Minibinder design against a Pseudomonadota toxin

This site on a toxin from Pseudomonadota posed a problem of mixed chemistry. Leucine, phenylalanine and proline side chains lay close to positively charged arginines and a lysine, and to glycine-containing loops. A binder had to cover the nonpolar surface while leaving the charges and backbone groups either paired or open to water. All structures here were predictions, and effects on binding were judged from their computed interfaces rather than measured.

Target sequence: MSTFRLTADAKNDLVEIRRYTLHQWGALQASTYLAELRSTFHLLAESPRLGRARPDVAPGVLSFPHGGHVVYYQTRESVLIVFAVLHKSMVPESHLTSRSPE

Starting binder, 83 residues: GLSRKELKRLIRKNRADMIKAYVEIIRLLEEKAKEGKEDSKKVEEIISILQDLMDEVFYNSEDGAFEVFAELLRFLIRRFREQ

In the starting model, the binder's first helix lay against the target's Leu43, Leu50 and Phe64, while its second reached the target's Arg49, Arg52, Pro65 and Lys88. Each trial mutated the binder and was compared with the baseline, the best design up to that point.

Trial 1. I19S was combined with Q51N. Ile19, in the first helix, had packed against the target's Phe64, Pro65 and His66, and the backbone of Gln51, in the second, had hydrogen-bonded to the target's Arg52. The variant ranked far worse, and the model could not place it with confidence. Serine offers little nonpolar surface and asparagine has less reach than glutamine, so either mutation could have been responsible.

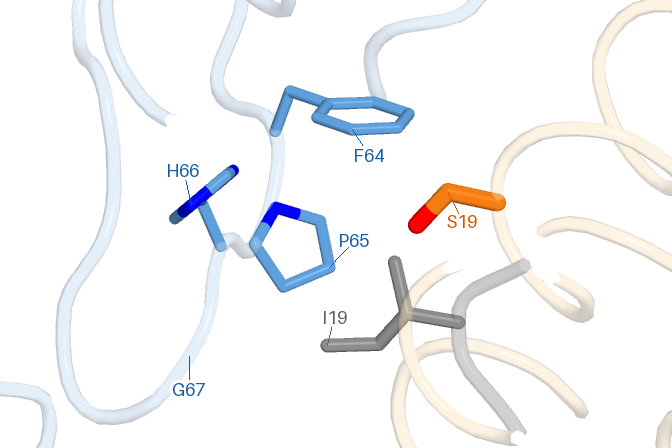
I19S beside target Phe64, Pro65, His66 and Gly67, with the old side chain gray, the new one orange and the target's residues blue. These views use one predicted model apiece and draw its polar contacts as dashes; some don't hold up in repeat predictions, and the text doesn't count them.

Trial 2. Q51N was next paired with D52E, lengthening an aspartate that had formed a salt bridge with the target's Arg52. By the model, this design was much less likely to bind, and it had no reliable pose. Glutamate preserved the charge, so geometry may have mattered. Q51N was a suspect common to both trials, but neither isolated it.

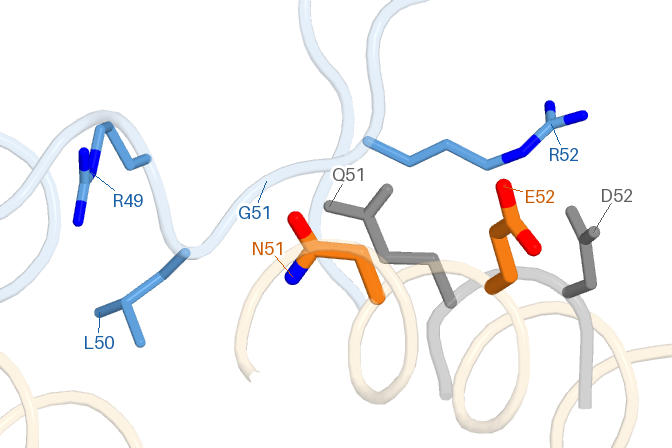
Q51N and D52E near target Arg49, Leu50, Gly51 and Arg52.

Trial 3. D52T replaced the same bridging aspartate, while F66H changed a third-helix phenylalanine that had only grazed the target's Lys88. The pair scored below the baseline, with an uncertain placement. Threonine cannot form a salt bridge, which may explain the loss, although a more polar residue at binder position 66 could also have disturbed the helical bundle.

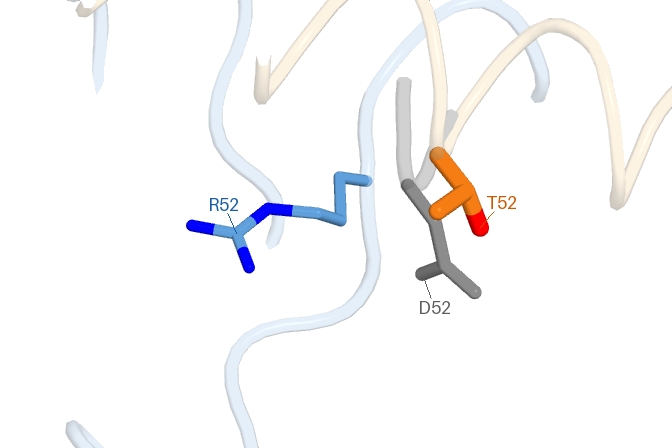
D52T beside target Arg52.

Trial 4. M54Y put an aromatic ring in the second helix, where methionine had made only glancing contact with the target's Pro65. The modelled interaction got stronger, and this variant became the baseline. Tyr54 packed against the target's Phe64 and Pro65, probably because a broad ring suits the faces of those cyclic side chains. The pose also shifted. Binder Tyr22 now packed on target Leu50 and hydrogen-bonded to its backbone, and Gln51 bonded to the backbone of target Arg49. Meanwhile Arg12 left target Trp25, and Arg15 lost its hydrogen bond and packing with target Gly67.

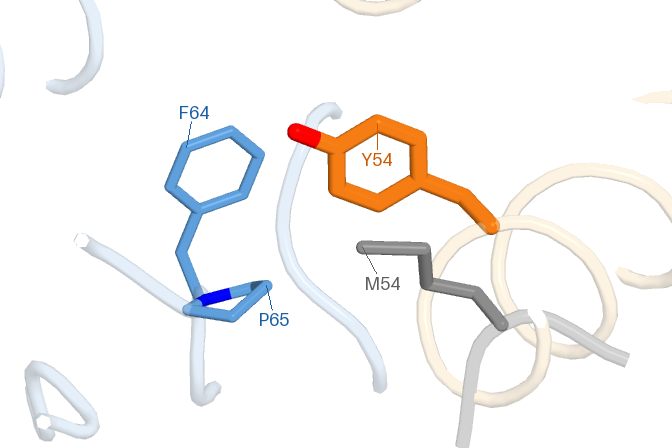
M54Y beside target Phe64 and Pro65.

Trial 5. R15E reversed the charge of a first-helix arginine that now just brushed the target's Gly67. The design ranked far below the baseline and could not be docked confidently. So faint a contact did not explain so large an effect.

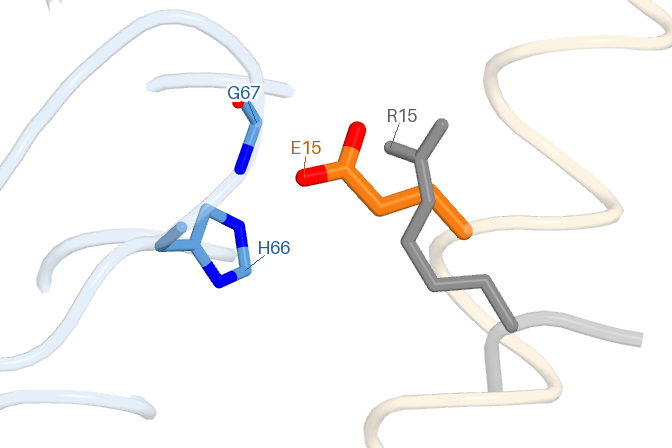
R15E near target His66 and Gly67.

Trial 6. R15K kept the charge at that position, and F58V shrank a second-helix ring that had rested on the target's Pro65, His66 and Gly67. The modelled interface deteriorated. Lys15 made no lasting contact, and Val58 reached only target Pro65. Reduced coverage by valine was a plausible cause, though it could not be separated from the lysine's effect.

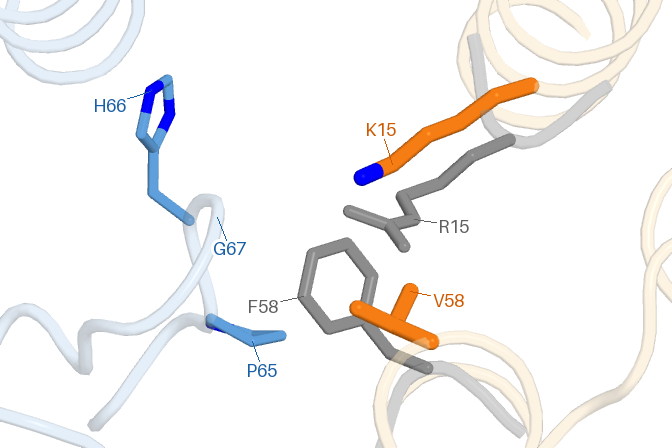
F58V and R15K with target Pro65, His66 and Gly67.

Trial 7. E44D and Y59H both altered the second helix. Glu44 had formed a salt bridge with the target's Arg49, and Tyr59 had packed against the target's Pro65, Val70 and Lys88. This variant scored above the baseline, so both mutations were carried forward. Asp44 kept the salt bridge, while His59 stayed on target Pro65 and Lys88 but no longer reached Val70. No contact was gained that would account for the improvement, and neither mutation could be credited alone.

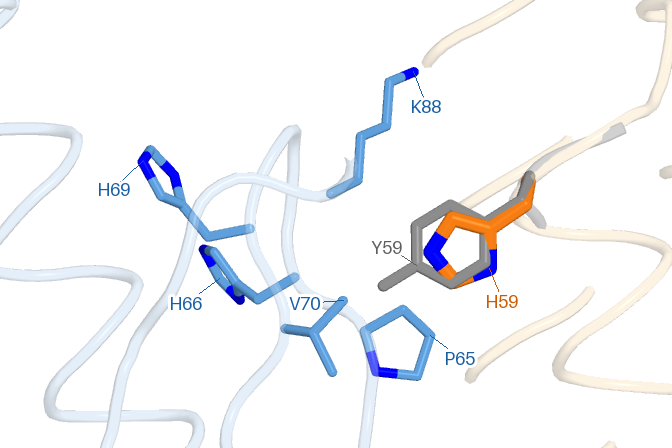
Y59H among target Pro65, His66, His69, Val70 and Lys88.

Trial 8. R4P changed a residue near the start of the first helix that had no consistent contact with the target. The ranking was essentially unchanged, and the baseline was retained. Pro4 also stayed clear of the target. Proline usually disrupts helices but is often tolerated in their first turn, which may have applied here.

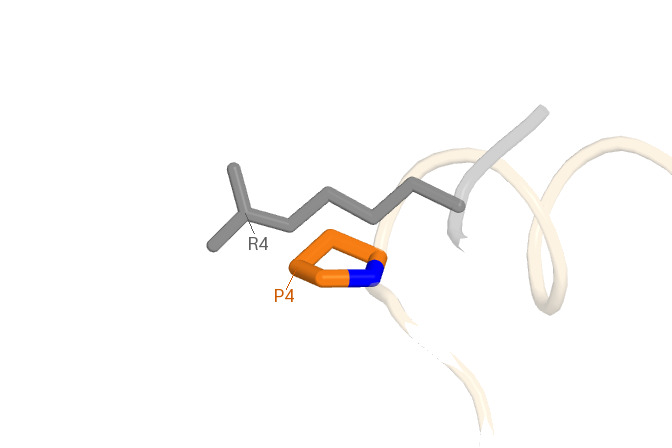
R4P, with no target residue close enough to be drawn.

Trial 9. I26L moved the branch point of a first-helix side chain packed against the target's Arg49 and Leu50. Alongside it, Y54F removed the hydroxyl from the ring on the target's Phe64 and Pro65. The modelled interaction became much weaker. Leu26 scarcely reached target Leu50, and Phe54 kept only Pro65. The binder shifted, with Arg12 meeting target Trp25 and Gln29 and Arg15 bonding to the backbone of target Gly67, while Tyr22 left target Leu50 and Val23 left target Leu43. The new peripheral contacts apparently did not make up for the lost central packing.

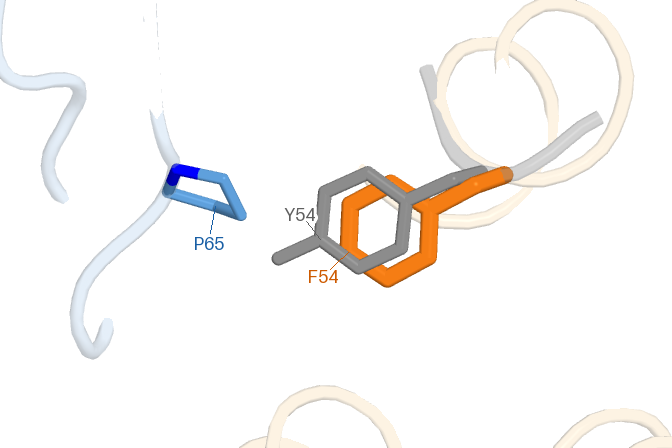
Y54F beside target Pro65, with the old binder laid onto the new pose.

Trial 10. R15E was tried on the current baseline, in which Arg15 had no persistent contact with the target. It scored far below that baseline. Glu15 merely skimmed target Gly67, so direct contacts again offered no explanation. The charge reversal may have acted over a longer range or within the binder.

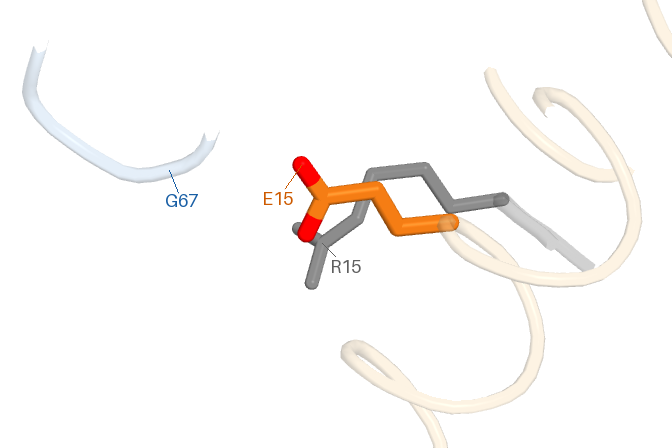
R15E near target Gly67.

Trial 11. Q51D replaced a glutamine that by now hydrogen-bonded to the backbone of the target's Arg49 and Gly51 and packed against its Gly51 and Arg52. The model found the variant much less likely to bind and gave no dependable pose. An acid might seem well suited to a loop between arginines, but aspartate is shorter and cannot donate hydrogen bonds to backbone carbonyls. The position probably needed glutamine's reach and its amide.

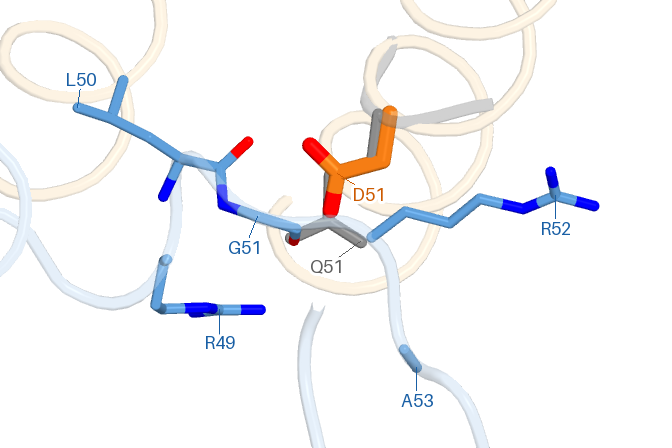
Q51D near target Arg49, Leu50, Gly51, Arg52 and Ala53, with the variant laid onto the earlier design's pose.

Trial 12. E30M was combined with Y54F. Glu30, in the first helix, had lain against the target's Arg49, and Tyr54 against the target's Phe64 and Pro65. The modelled interface deteriorated sharply, leaving no trustworthy placement. Losing either the negative charge or the hydroxyl could have been the cause.

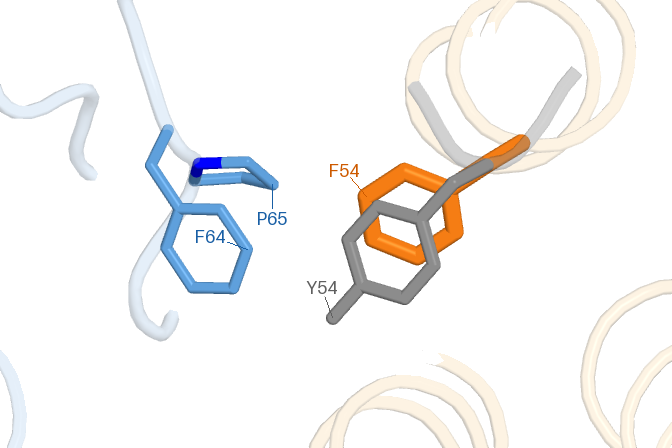
Y54F beside target Phe64 and Pro65.

Trial 13. Y54E exchanged the ring on the target's Phe64 and Pro65 for a carboxylate. It ranked far worse, and the model settled on no convincing pose. Glutamate probably gave up the ring packing while bringing a charge against nonpolar surface, where shedding water is costly.

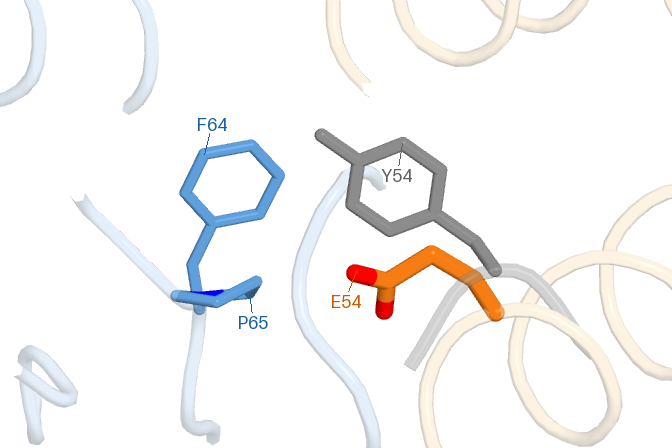
Y54E beside target Phe64 and Pro65.

Trial 14. F58L substituted an aliphatic side chain for the ring spanning the target's Pro65, His66 and Gly67. Predicted binding became much weaker, and the binder's position was uncertain. As with valine earlier, hydrophobicity alone seemed insufficient, suggesting that this stretch favored a wide, flat side chain.

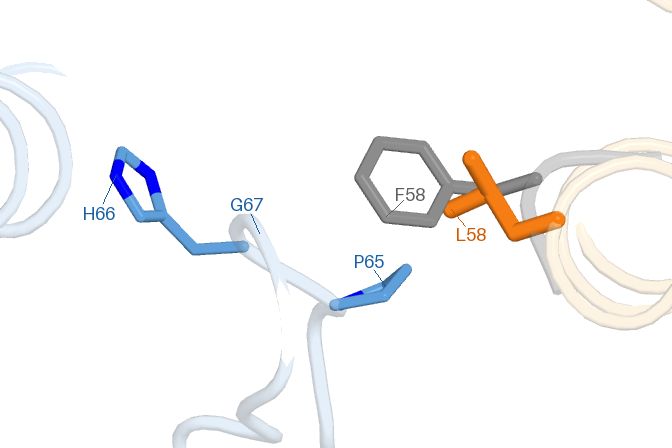
F58L beside target Pro65, His66 and Gly67.

Trial 15. E30M was tested by itself, replacing the glutamate that lay against the target's Arg49. The variant scored far below the baseline and lacked a credible pose. Although Glu30 made no salt bridge in this baseline, its charge probably still complemented the arginine. This mutation alone could have accounted for trial 12, which therefore said little about Y54F.

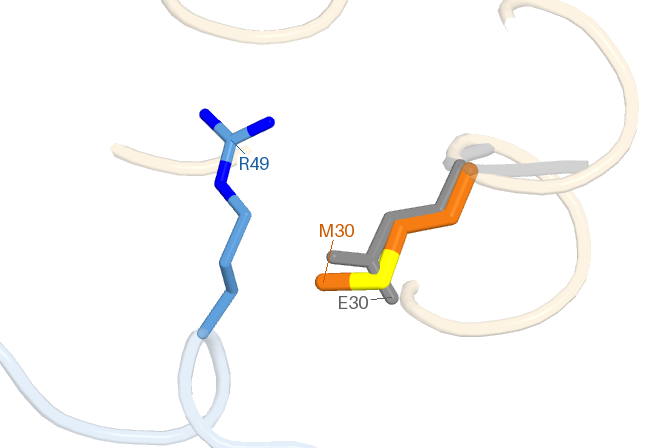
E30M beside target Arg49, with the variant laid onto the earlier design's pose.

Trial 16. I26L was paired with R27V. Ile26 had packed on the target's Arg49 and Leu50, while Arg27 had formed a salt bridge with the target's Glu46 and a hydrogen bond with its Ser47. The design was far less likely to bind, by the model, which could not position it reliably. Valine can make neither polar interaction, but I26L had also featured in the large loss of trial 9, so the cause remained unassigned.

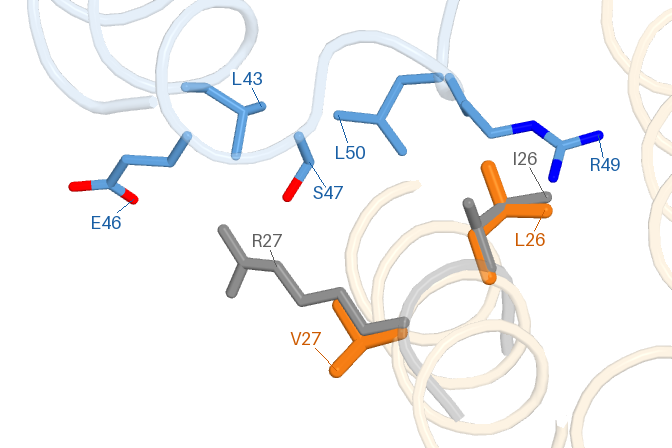
I26L and R27V near target Leu43, Glu46, Ser47, Arg49 and Leu50, with the variant laid onto the earlier design's pose.

Trial 17. I19R was combined with D55A. Ile19 no longer made regular contact with the target, whereas Asp55, in the second helix, packed against the target's Arg52 and formed a salt bridge with it. The modelled interface improved, and both mutations entered the baseline. Arg19 hydrogen-bonded to target Thr40 and packed on Phe64, Ala55 still touched target Arg52, and His59 gained a hydrogen bond to the backbone of target Gly67. Arginine's reach and alanine's preference for helices may each have helped, and the lost salt bridge was apparently affordable.

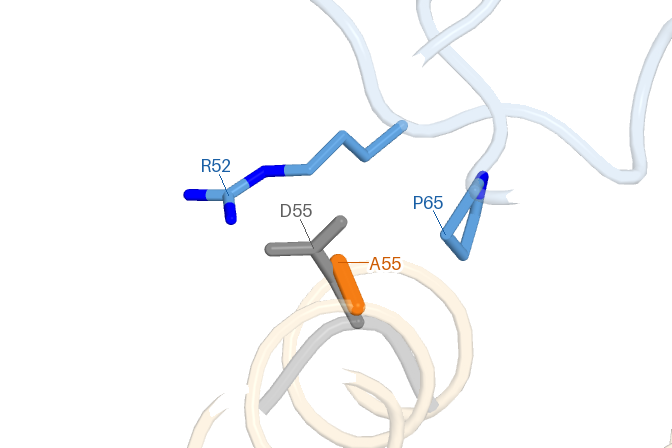
D55A beside target Arg52 and Pro65.

Trial 18. Y22F and F58N were made together. Tyr22 had packed on the target's Leu50 and Phe64 and hydrogen-bonded to the Leu50 backbone, and Phe58 had covered the target's Pro65, His66 and Gly67. The variant ranked worse. Phe22 kept the packing without the hydrogen bond, and Asn58 touched only target Pro65. His59 lost its packing and its bond to target Gly67, although its backbone and Ser61 now bonded to target Lys88, and Arg15 settled on target Gly67. Either the missing hydroxyl or the missing ring could explain the decline.

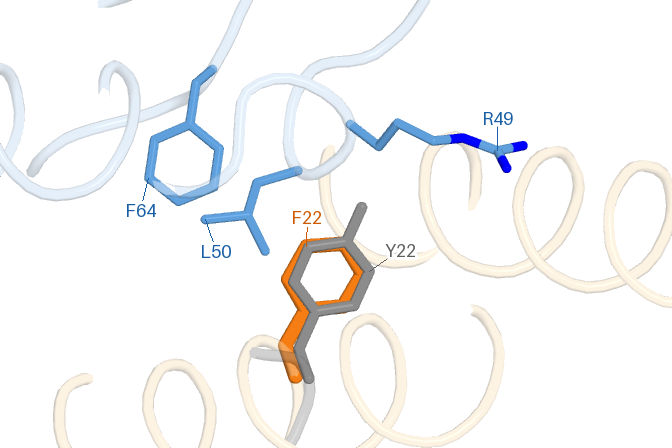
Y22F beside target Arg49, Leu50 and Phe64.

Trial 19. R15E was applied to the updated baseline, where Arg15 lightly touched the target's Gly67. The modelled interaction got weaker. Glu15 made a similarly faint contact, but His59 lost its packing on target Pro65 and Lys88 and its hydrogen bond to target Gly67. This hinted at an indirect effect on how the binder sat against those residues.

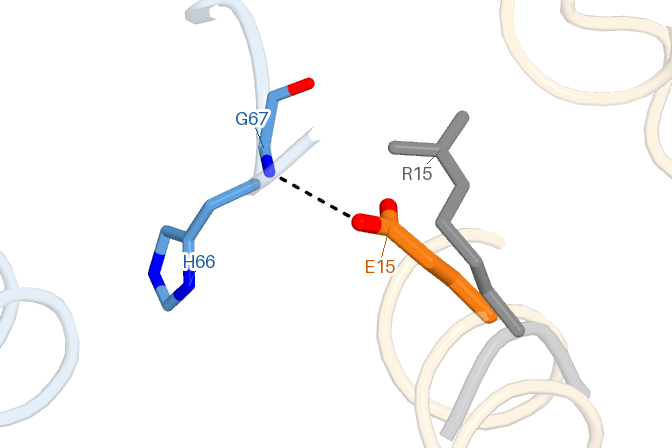
R15E near target His66 and Gly67.

The best design was the one from trial 17, carrying I19R, E44D, M54Y, D55A and Y59H. It ranked far better than the starting binder, and its interface was predicted with confidence.

Final binder: GLSRKELKRLIRKNRADMRKAYVEIIRLLEEKAKEGKEDSKKVDEIISILQDLYAEVFHNSEDGAFEVFAELLRFLIRRFREQ

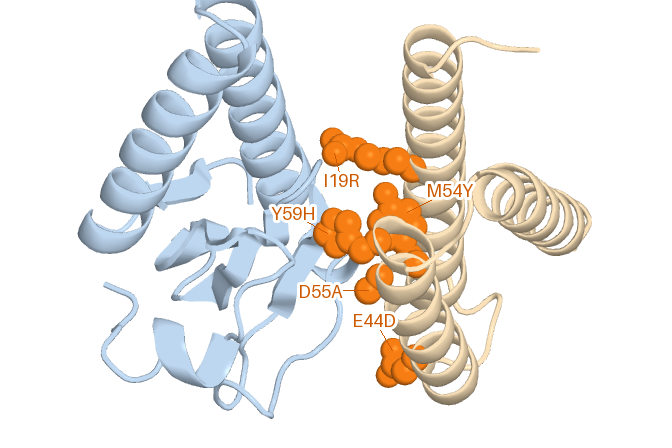
The final complex, with the target pale blue, the binder pale orange and side chains that differ from the start as orange spheres.

The predictions favored a binder with aromatic rings over the target's stretch from Phe64 to Gly67, namely tyrosine at binder position 54 and phenylalanine at 58. Around the target's Arg49 to Arg52, they favored glutamine at 51 for backbone hydrogen bonds and glutamate at 30 beside Arg49. Single mutations supported each of these choices, as well as keeping Arg15, despite its slight contact.

Support for the rest came from contacts and paired mutations. Binder Tyr22, Val23 and Ile26 supplied nonpolar packing on target Leu50, with the tyrosine also bonding to its backbone. Asp44 and Asp52 paired with target Arg49 and Arg52, respectively, while position 55 accepted a small neutral residue. Arg19, Arg27 and His59 hydrogen-bonded to target Thr40, Ser47 and Gly67, in that order. The changes to avoid, by the model, were an acid at binder position 15, 51 or 54, methionine at 30, and a smaller, nonaromatic side chain at 58.